# Shaping a minibinder against a viral Dps protein

A binder at this site had to cover aromatic and aliphatic side chains while also accommodating the charges, amides and loop backbone lying among them. Burying nonpolar surface is generally favorable, but a polar group buried without a partner carries a cost. The target was a viral Dps, a DNA-binding ferritin-like protein that protects against oxidative damage.

Target sequence: MIEELISRVFYARNVAHFEHWRAKGDGSFAKHMSLGDFYDDVIDAIDKLVEAYQGAFELVGNIPAPKVAERDVLKLLEADAGWIEEHHEDICKGNRAVGNLVDSVTDTYLTAIYKLRNLK

Starting 84-residue minibinder: HLTSEMLRQIEMLQWLVIMVALAKDPEALRRRARGRVAQFARRFPQLADQAEEFRRGVDEVPTEASEDGFTAEEFDAFAREYDQ

Predicted complex (target, then binder):
């Protein structure tokens, strides 16, 4: 589960990064800033989670290559937030510290979703 | 085990697959991406299995050429950003 979570987070981060990088020619300043905030915040959250996970359990295996399917950043973030909540227990395996760090990842998603829905 | 440095490099590999999938000229970007995966594999032999996963991803990702897709120039610009 952790490998799939990492793959999903990296995909979302890369999509947000590409949209952020290209947004100056299309879209609002607010969209540009919201994507930049997500891109920056989620990397810290996932890095801390991976470190704690490997400390609590076993080493993380191979990260799957992305399934490049959803390209709408808002829809992607909504799908990933739902996926993370559905698999929360499977990822954290009852460890509260790992669970808190999974929640920090979700928080970056929910914050970005709020901003994107309410800007433009 | 995976360090933050290794995670950043694996994220770059994923970026290669994404840019190929969303490319203006998918075969031009596939050639570039293959080169970068090979370069990663030479620099990080301890991640050989990970490199192979993404080599397959670059080769196999479904593509459809798009006027709005990523250009070779954009690929090169993003590659330089990750090299920082």
């Amino acid at each position: 589960m952790i490998e799939e979570l990492i793959s999903r987070v990296f995909y979302a981060r890369n999509v947000a990064h590409f949209e952020h990088w290209r947004a100056k020619g299309d879209g609002s300043f607010a969209k540009h800033m919201s994507l930049g905030d997500f891109y920056d915040d989620v990397i810290d959250a996932i890095d801390k989670l991976v470190e704690a996970y490997q400390g609590a359990f076993e080493l993380v295996g191979n990260i799957p290559a992305p399934k490049v399917a959803e390209r709408d950043v808002l829809k992607l973030l909504e799908a990933d937030a739902g996926w993370i909540e559905e698999h929360h227990e499977d990822i954290c395996k009852g460890n509260r510290a790992v669970g808190n760090l999974v929640d920090s990842v979700t928080d970056t998603y929910l914050t970005a979703i709020y901003k994107l829905r309410n800007l433009k | 085990h995976l360090t933050s440095e290794m995670l950043r490099q694996i994220e770059m590999l994923q970026w290669l697959v994404i840019m190929v999938a969303l490319a203006k000229d998918p075969e031009a970007l596939r050639r570039r991406a293959r080169g970068r995966v090979a370069q990663f594999a030479r620099r990080f032999p301890q991640l050989a299995d990970q490199a192979e996963e993404f080599r397959r991803g670059v080769d196999e990702v479904p593509t459809e050429a798009s006027e709005d897709g990523f250009t070779a120039e954009e690929f090169d610009a993003f590659a330089r950003e990750y090299d920082q």

All structures and outcomes here were predicted by a model, and none was measured experimentally. Binder residues are identified by position, while labels such as F10 always mean the target's residues. Each variant was made from the running best, initially the starting design.

## Variant 1

The mutations were E to N at position 11 and Q to F at position 50. The glutamate, in helix 1, had touched target F10, paired with R13 and made a backbone hydrogen bond to N14. The glutamine, in helix 3, had lain against N62 and I63, bonding to the latter's backbone. With both in place, the binder was predicted to fall far short of the running best. No reliable bound arrangement emerged, so the contacts could not explain the loss.

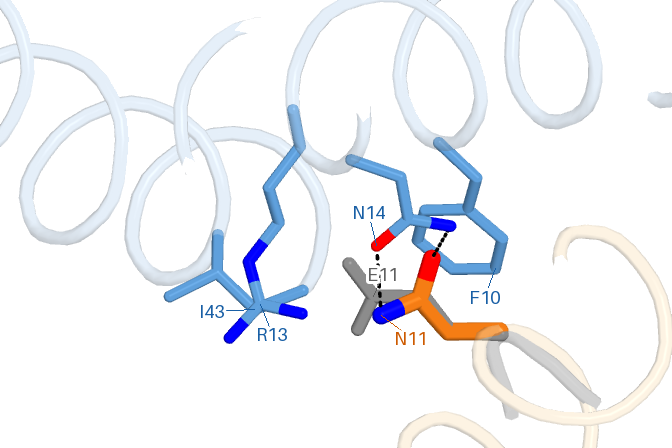
E to N at position 11, with the old side chain gray, the new one orange, and target F10, R13, N14 and I43 blue. These views use one predicted model apiece and draw its polar contacts as dashes; only those that persist from model to model count as bonds in the text.

## Variant 2

I to K at position 10 came with F to S at position 70. The isoleucine had rested on target F10 and I63, the phenylalanine on F18 and R22. For predicted binding, the pair was strongly detrimental. Lysine kept only I63, serine kept only F18, and the binder's first two residues let go of Q54, L59 and V60. A charge in a nonpolar spot and a missing ring could both have hurt.

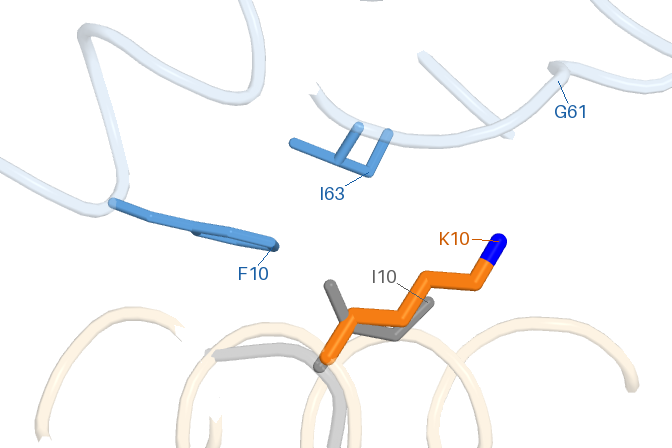
I to K at position 10, beside target F10, G61 and I63.

## Variant 3

This variant combined R to W at position 8 with Q to A at position 14. The arginine had grazed target I43, while the glutamine had bonded to the backbone of S7 and Y11 and touched F10, Y11 and P66. The binder bearing both was computed to perform like the running best, and neither was kept. Tryptophan leaned on R13, and alanine hardly reached the target. Either the changes offset each other or the glutamine's contacts had been worth little.

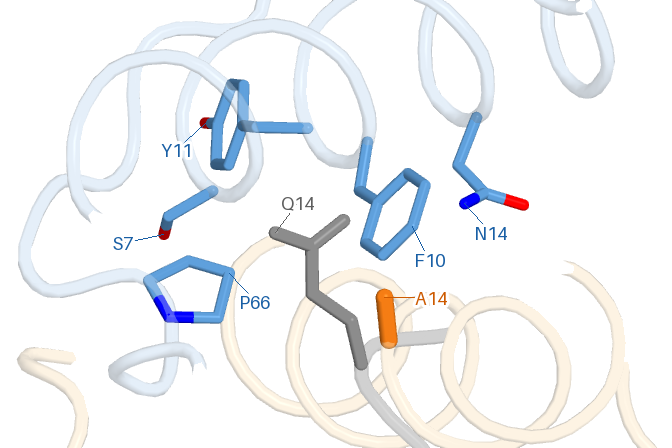
Q to A at position 14, among target S7, F10, Y11, N14 and P66.

## Variant 4

Helix 4 received E to H at position 74 and F to W at position 78. The glutamate had touched target W21 and formed a salt bridge with R22, and the phenylalanine had met H17, F18 and W21. Swapping in the pair left predicted binding about unchanged, and the starting design stayed. Neither new residue held a steady contact. This patch may have contributed little, or new contacts from positions 8 and 15 may have compensated.

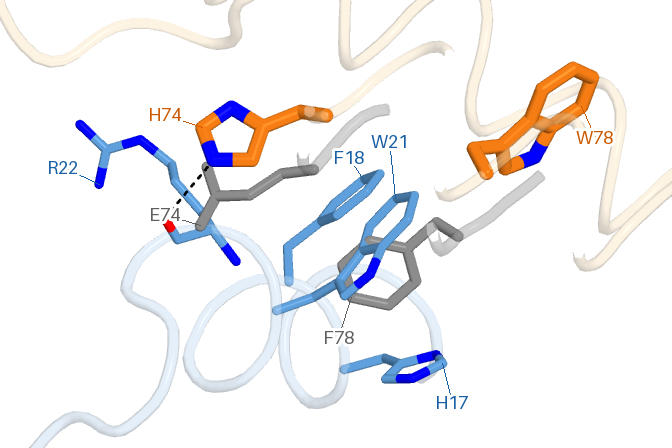
F to W at position 78 and E to H at position 74, with target H17, F18, W21 and R22.

## Variant 5

E to Q at position 5 accompanied Q to N at position 14. The glutamate had no lasting target contact, whereas the glutamine had reached the backbone of S7 and Y11. This variant was expected to bind far more tightly and became the running best, carrying both mutations forward.

Asparagine gave up Y11, kept the S7 bond and the packing on F10 and P66, and added a hydrogen bond to target N14. Position 8 also gained a salt bridge with D47. Since position 5 still made no steady contact, a better fit of the shorter amide seemed the likelier cause.

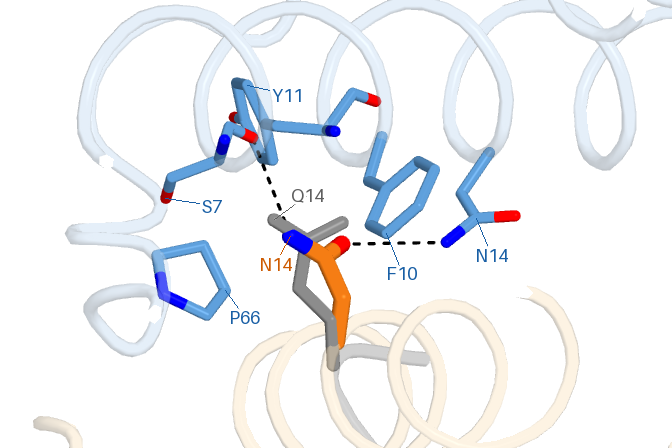
Q to N at position 14, among target S7, F10, Y11, N14 and P66.

## Variant 6

The mutations were H to W at position 1 and N to Y at position 14. The histidine had touched target L59, and the asparagine had bonded to S7 and N14. With these in place, the modelled binder greatly underperformed the running best. Tryptophan stayed on L59, while tyrosine packed widely and bonded to S7 and the P64 backbone. However, position 10 lost F10 and position 21 lost V68, suggesting that the large ring displaced its own helix.

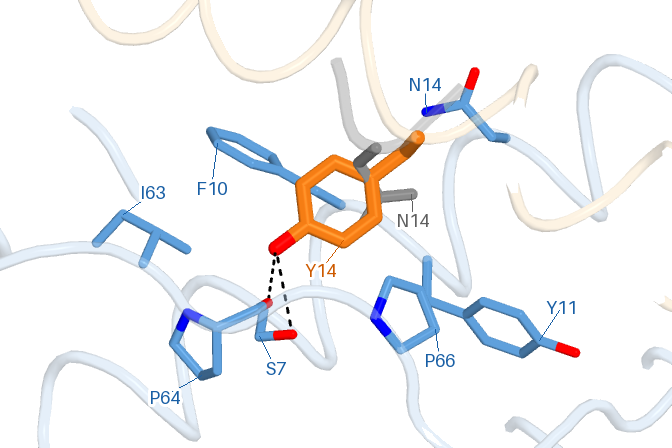
N to Y at position 14, with target S7, F10, Y11, N14, P64 and P66.

## Variant 7

N to S at position 14 was paired with F to Y at position 78. The asparagine had linked target S7 and N14, and the phenylalanine had lain against H17, F18 and W21. As far as predicted binding went, the combination was detrimental. Tyrosine kept that packing and added a hydrogen bond to H17, but serine only brushed the target. It was probably too short to replace the amide's bonds.

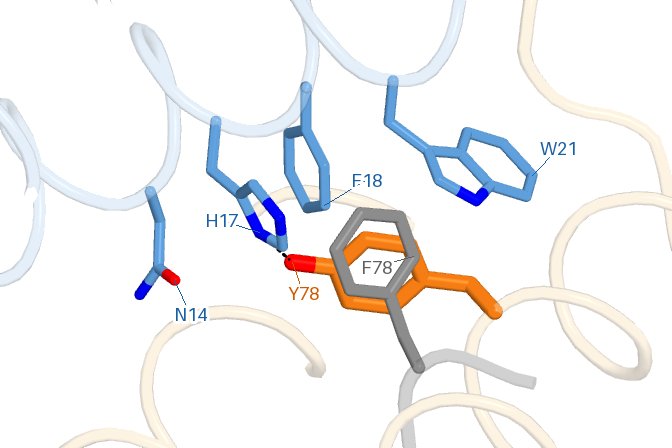
F to Y at position 78, near target N14, H17, F18 and W21.

## Variant 8

L to M at position 22 came with E to N at position 74. The leucine had touched target R71, and the glutamate had engaged W21 and R22. The binder bearing both performed like the running best in the model and was not retained. Methionine reached F18 as well as R71, while asparagine had no steady partner. For a second time, the R22 salt bridge appeared dispensable.

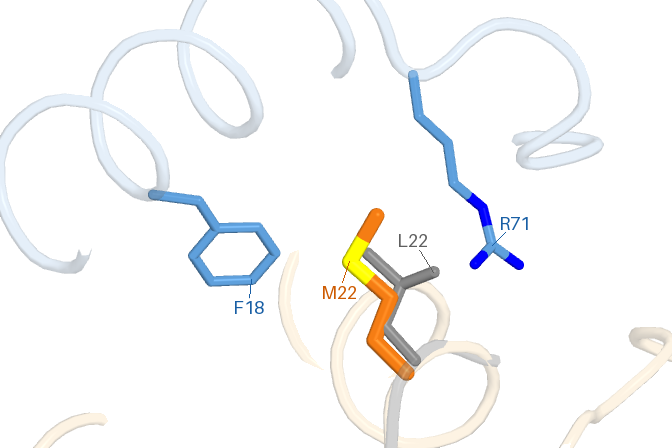
L to M at position 22, beside target F18 and R71.

## Variant 9

Two neighbors changed, N to F at position 14 and W to Y at position 15. The asparagine had bonded to target S7 and N14, and the tryptophan had covered N14 and F18. The swap produced a weaker predicted binder. Phenylalanine packed broadly without hydrogen bonds, tyrosine kept only F18, and position 10 again lost F10. Extra nonpolar contact apparently could not stand in for the amide, though the smaller ring at position 15 may have mattered too.

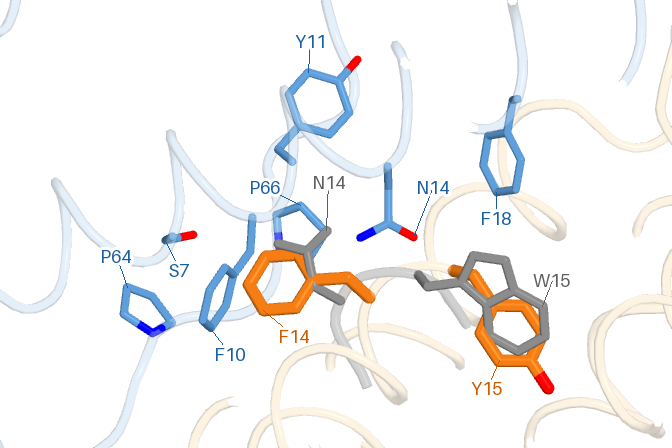
N to F at position 14 and W to Y at position 15, with target S7, F10, Y11, N14, F18 and P66.

## Variant 10

E to H at position 11 was joined by V to Y at position 17. The glutamate had touched target F10 and paired with R13, and the valine had rested on P66. This variant was expected to bind far less tightly than the running best. Histidine bonded to R13 and N14, and tyrosine to the backbone of P66 and V68. Meanwhile, position 8 lost I43 and D47, and position 14 lost P66. The new rings may have gained their bonds by disturbing the surrounding fit.

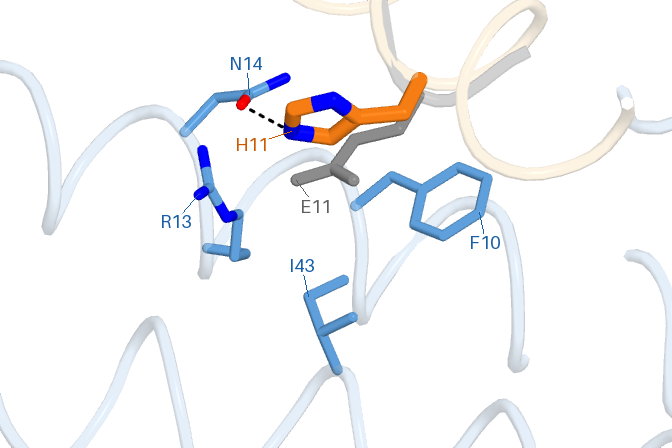
E to H at position 11, near target F10, R13, N14 and I43.

## Variant 11

The mutations were N to Q at position 14 and E to D at position 74. The asparagine had bonded to target S7 and N14, and the glutamate had contacted W21 and R22. With both in place, the binder was predicted to underperform the running best. Glutamine bonded to S7, Y11 and N14, while aspartate scarcely reached W21. Earlier losses at position 74 had been tolerated, so the longer amide was the likelier cause, despite its hydrogen bonds.

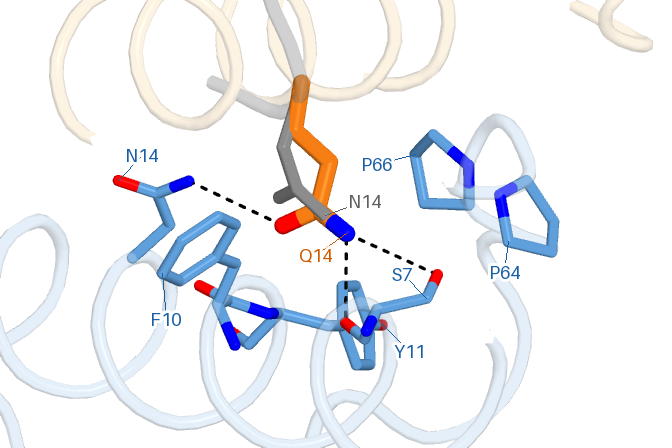
N to Q at position 14, among target S7, F10, Y11, N14, P64 and P66.

## Variant 12

L to P at position 7 accompanied F to Y at position 78. The leucine had touched target F10, D47 and V50, and the phenylalanine H17, F18 and W21. For computed binding, the pair was highly detrimental. Tyrosine again bonded to H17, but proline kept only F10, and position 2 lost its backbone bond to Q54. Proline lacks a backbone amide hydrogen and may have distorted the start of helix 1 as well as removing packing.

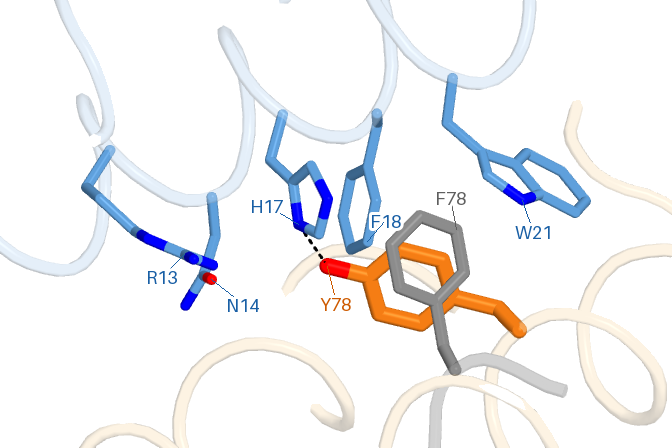
F to Y at position 78, with target R13, N14, H17, F18 and W21.

## Variant 13

This variant carried N to M at position 14 and A to H at position 21. The asparagine had bridged target S7 and N14, and the alanine had touched V68. The binder bearing them fell behind the running best in predicted binding. Methionine lay on S7, F10 and P66, histidine stayed on V68, and positions 18 and 19 lost F18. Both the missing hydrogen bonds and the added bulk were plausible causes.

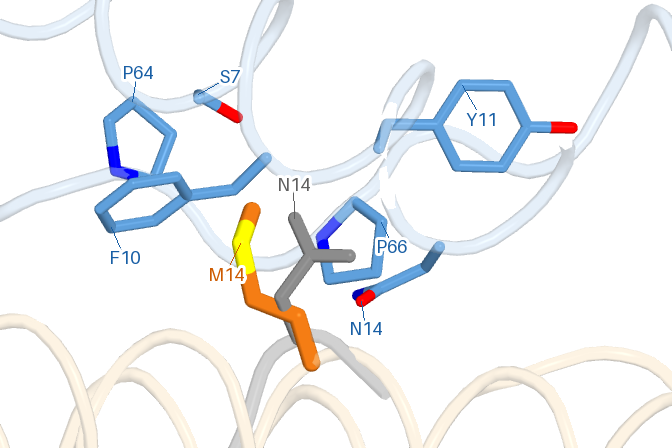
N to M at position 14, among target S7, F10, Y11, N14, P64 and P66.

## Variant 14

L to F at position 2 came with N to Y at position 14. The leucine had touched target V60 and made a backbone bond to Q54, while the asparagine had bonded to S7 and N14. Swapping them in gave a much weaker modelled binder. Phenylalanine added G61 and N62, and tyrosine repeated its contacts from variant 6. Positions 10 and 21 again lost F10 and V68, strengthening the inference that tyrosine crowded this site.

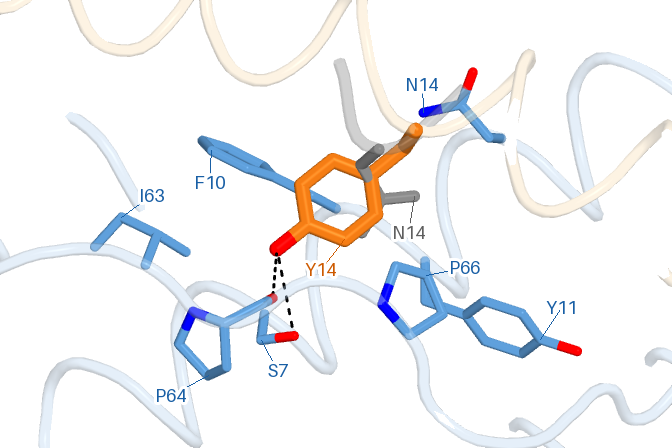
N to Y at position 14, with target S7, F10, Y11, N14, P64 and P66.

## Variant 15

E to N at position 11 was combined with G to A at position 57. The glutamate had touched target F10 and formed the R13 salt bridge, and the glycine had skimmed A65. This variant was expected to bind more tightly, and both mutations passed into the new running best.

Asparagine lost R13 but kept F10 and added a hydrogen bond to target N14 alongside the backbone one. Alanine still hardly touched A65, though it may have steadied helix 3, where position 54 gained P66. Neither mutation was isolated, but the result suggested that variant 1 had suffered mainly from its change at position 50.

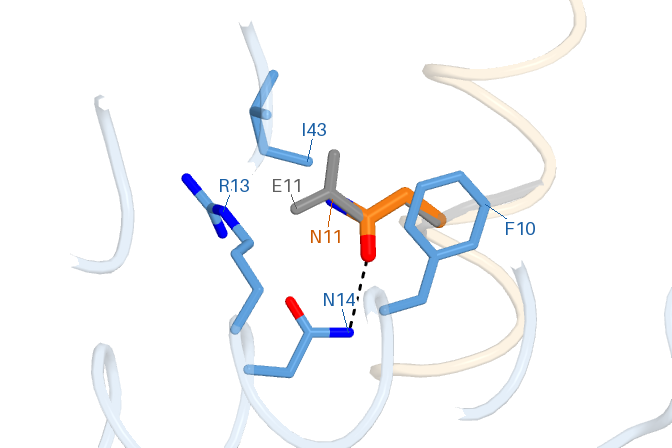
E to N at position 11, near target F10, R13, N14 and I43.

## Variant 16

The mutations were I to L at position 10 and N to E at position 11. The isoleucine had sat against target F10 and I63, and the asparagine had touched F10 and bonded to N14. With these in place, the binder was computed to underperform the running best. Leucine made only glancing contact, while glutamate regained R13 at the expense of the extra N14 bond. Either looser packing or that polar exchange could have been responsible.

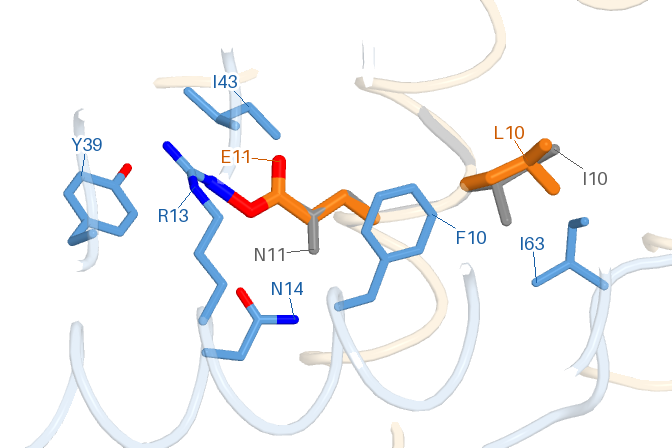
N to E at position 11 and I to L at position 10, with target F10, R13, N14 and I63.

## Variant 17

F to V at position 70 was paired with A to Y at position 77. The phenylalanine had rested on target F18, and the alanine had grazed W21. For predicted binding, the pair was neutral, and neither was kept. Valine still reached F18, and tyrosine remained marginal at W21. Gains elsewhere, including bonds from positions 81 and 82 to R13, may have balanced losses at position 15.

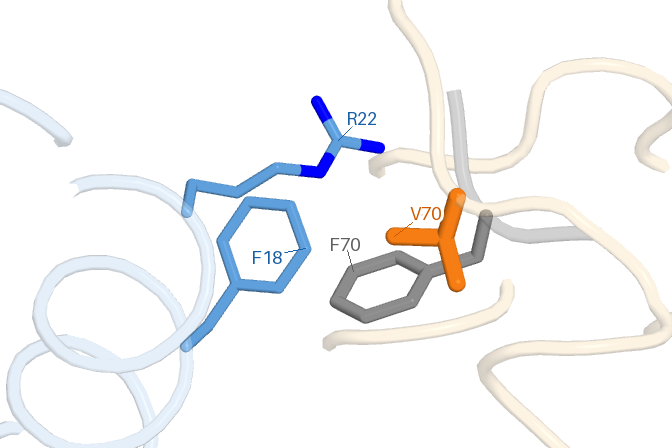
F to V at position 70, beside target F18 and R22.

## The best design and what the target favored

Variant 15 was the best overall, with predicted binding far better than at the start. It carried E to Q at position 5, E to N at position 11, Q to N at position 14 and G to A at position 57.

Final sequence: HLTSQMLRQINMLNWLVIMVALAKDPEALRRRARGRVAQFARRFPQLADQAEEFRRAVDEVPTEASEDGFTAEEFDAFAREYDQ

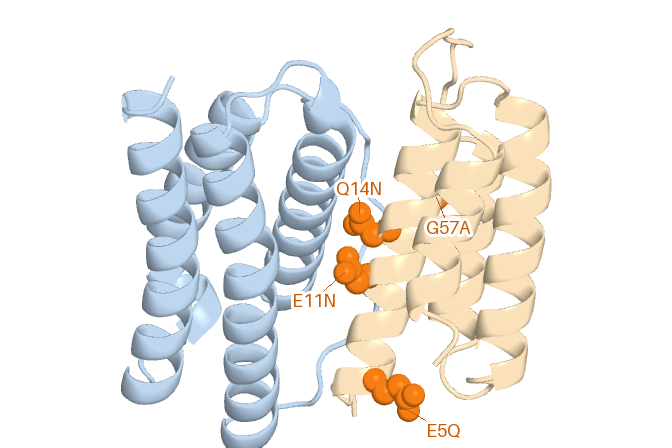
The final complex, with the target pale blue, the binder pale orange and side chains that differ from the start as orange spheres.

The predictions favored an interface built on helix 1, with asparagines at positions 11 and 14 bonding to target N14 while packing on F10. Around them, leucine at position 7 and isoleucine at position 10 covered F10, V50 and I63, and tryptophan at position 15 met N14, H17 and F18. The target's loop was held by aliphatic residues at positions 17, 21 and 22, phenylalanine at position 54, and a glutamine at position 50 that bonded to its backbone. Helix 4 seemed more tolerant of change.

The predictions disfavored variants with aromatic residues, methionine, glutamine or serine in place of asparagine at position 14. They also argued against proline at position 7, lysine or leucine at position 10, histidine at position 11 with tyrosine at position 17, and phenylalanine at position 50, although every mutation was tried as part of a pair. Overall, they favored short polar side chains set within intact nonpolar packing over larger ones that simply touched more of the target.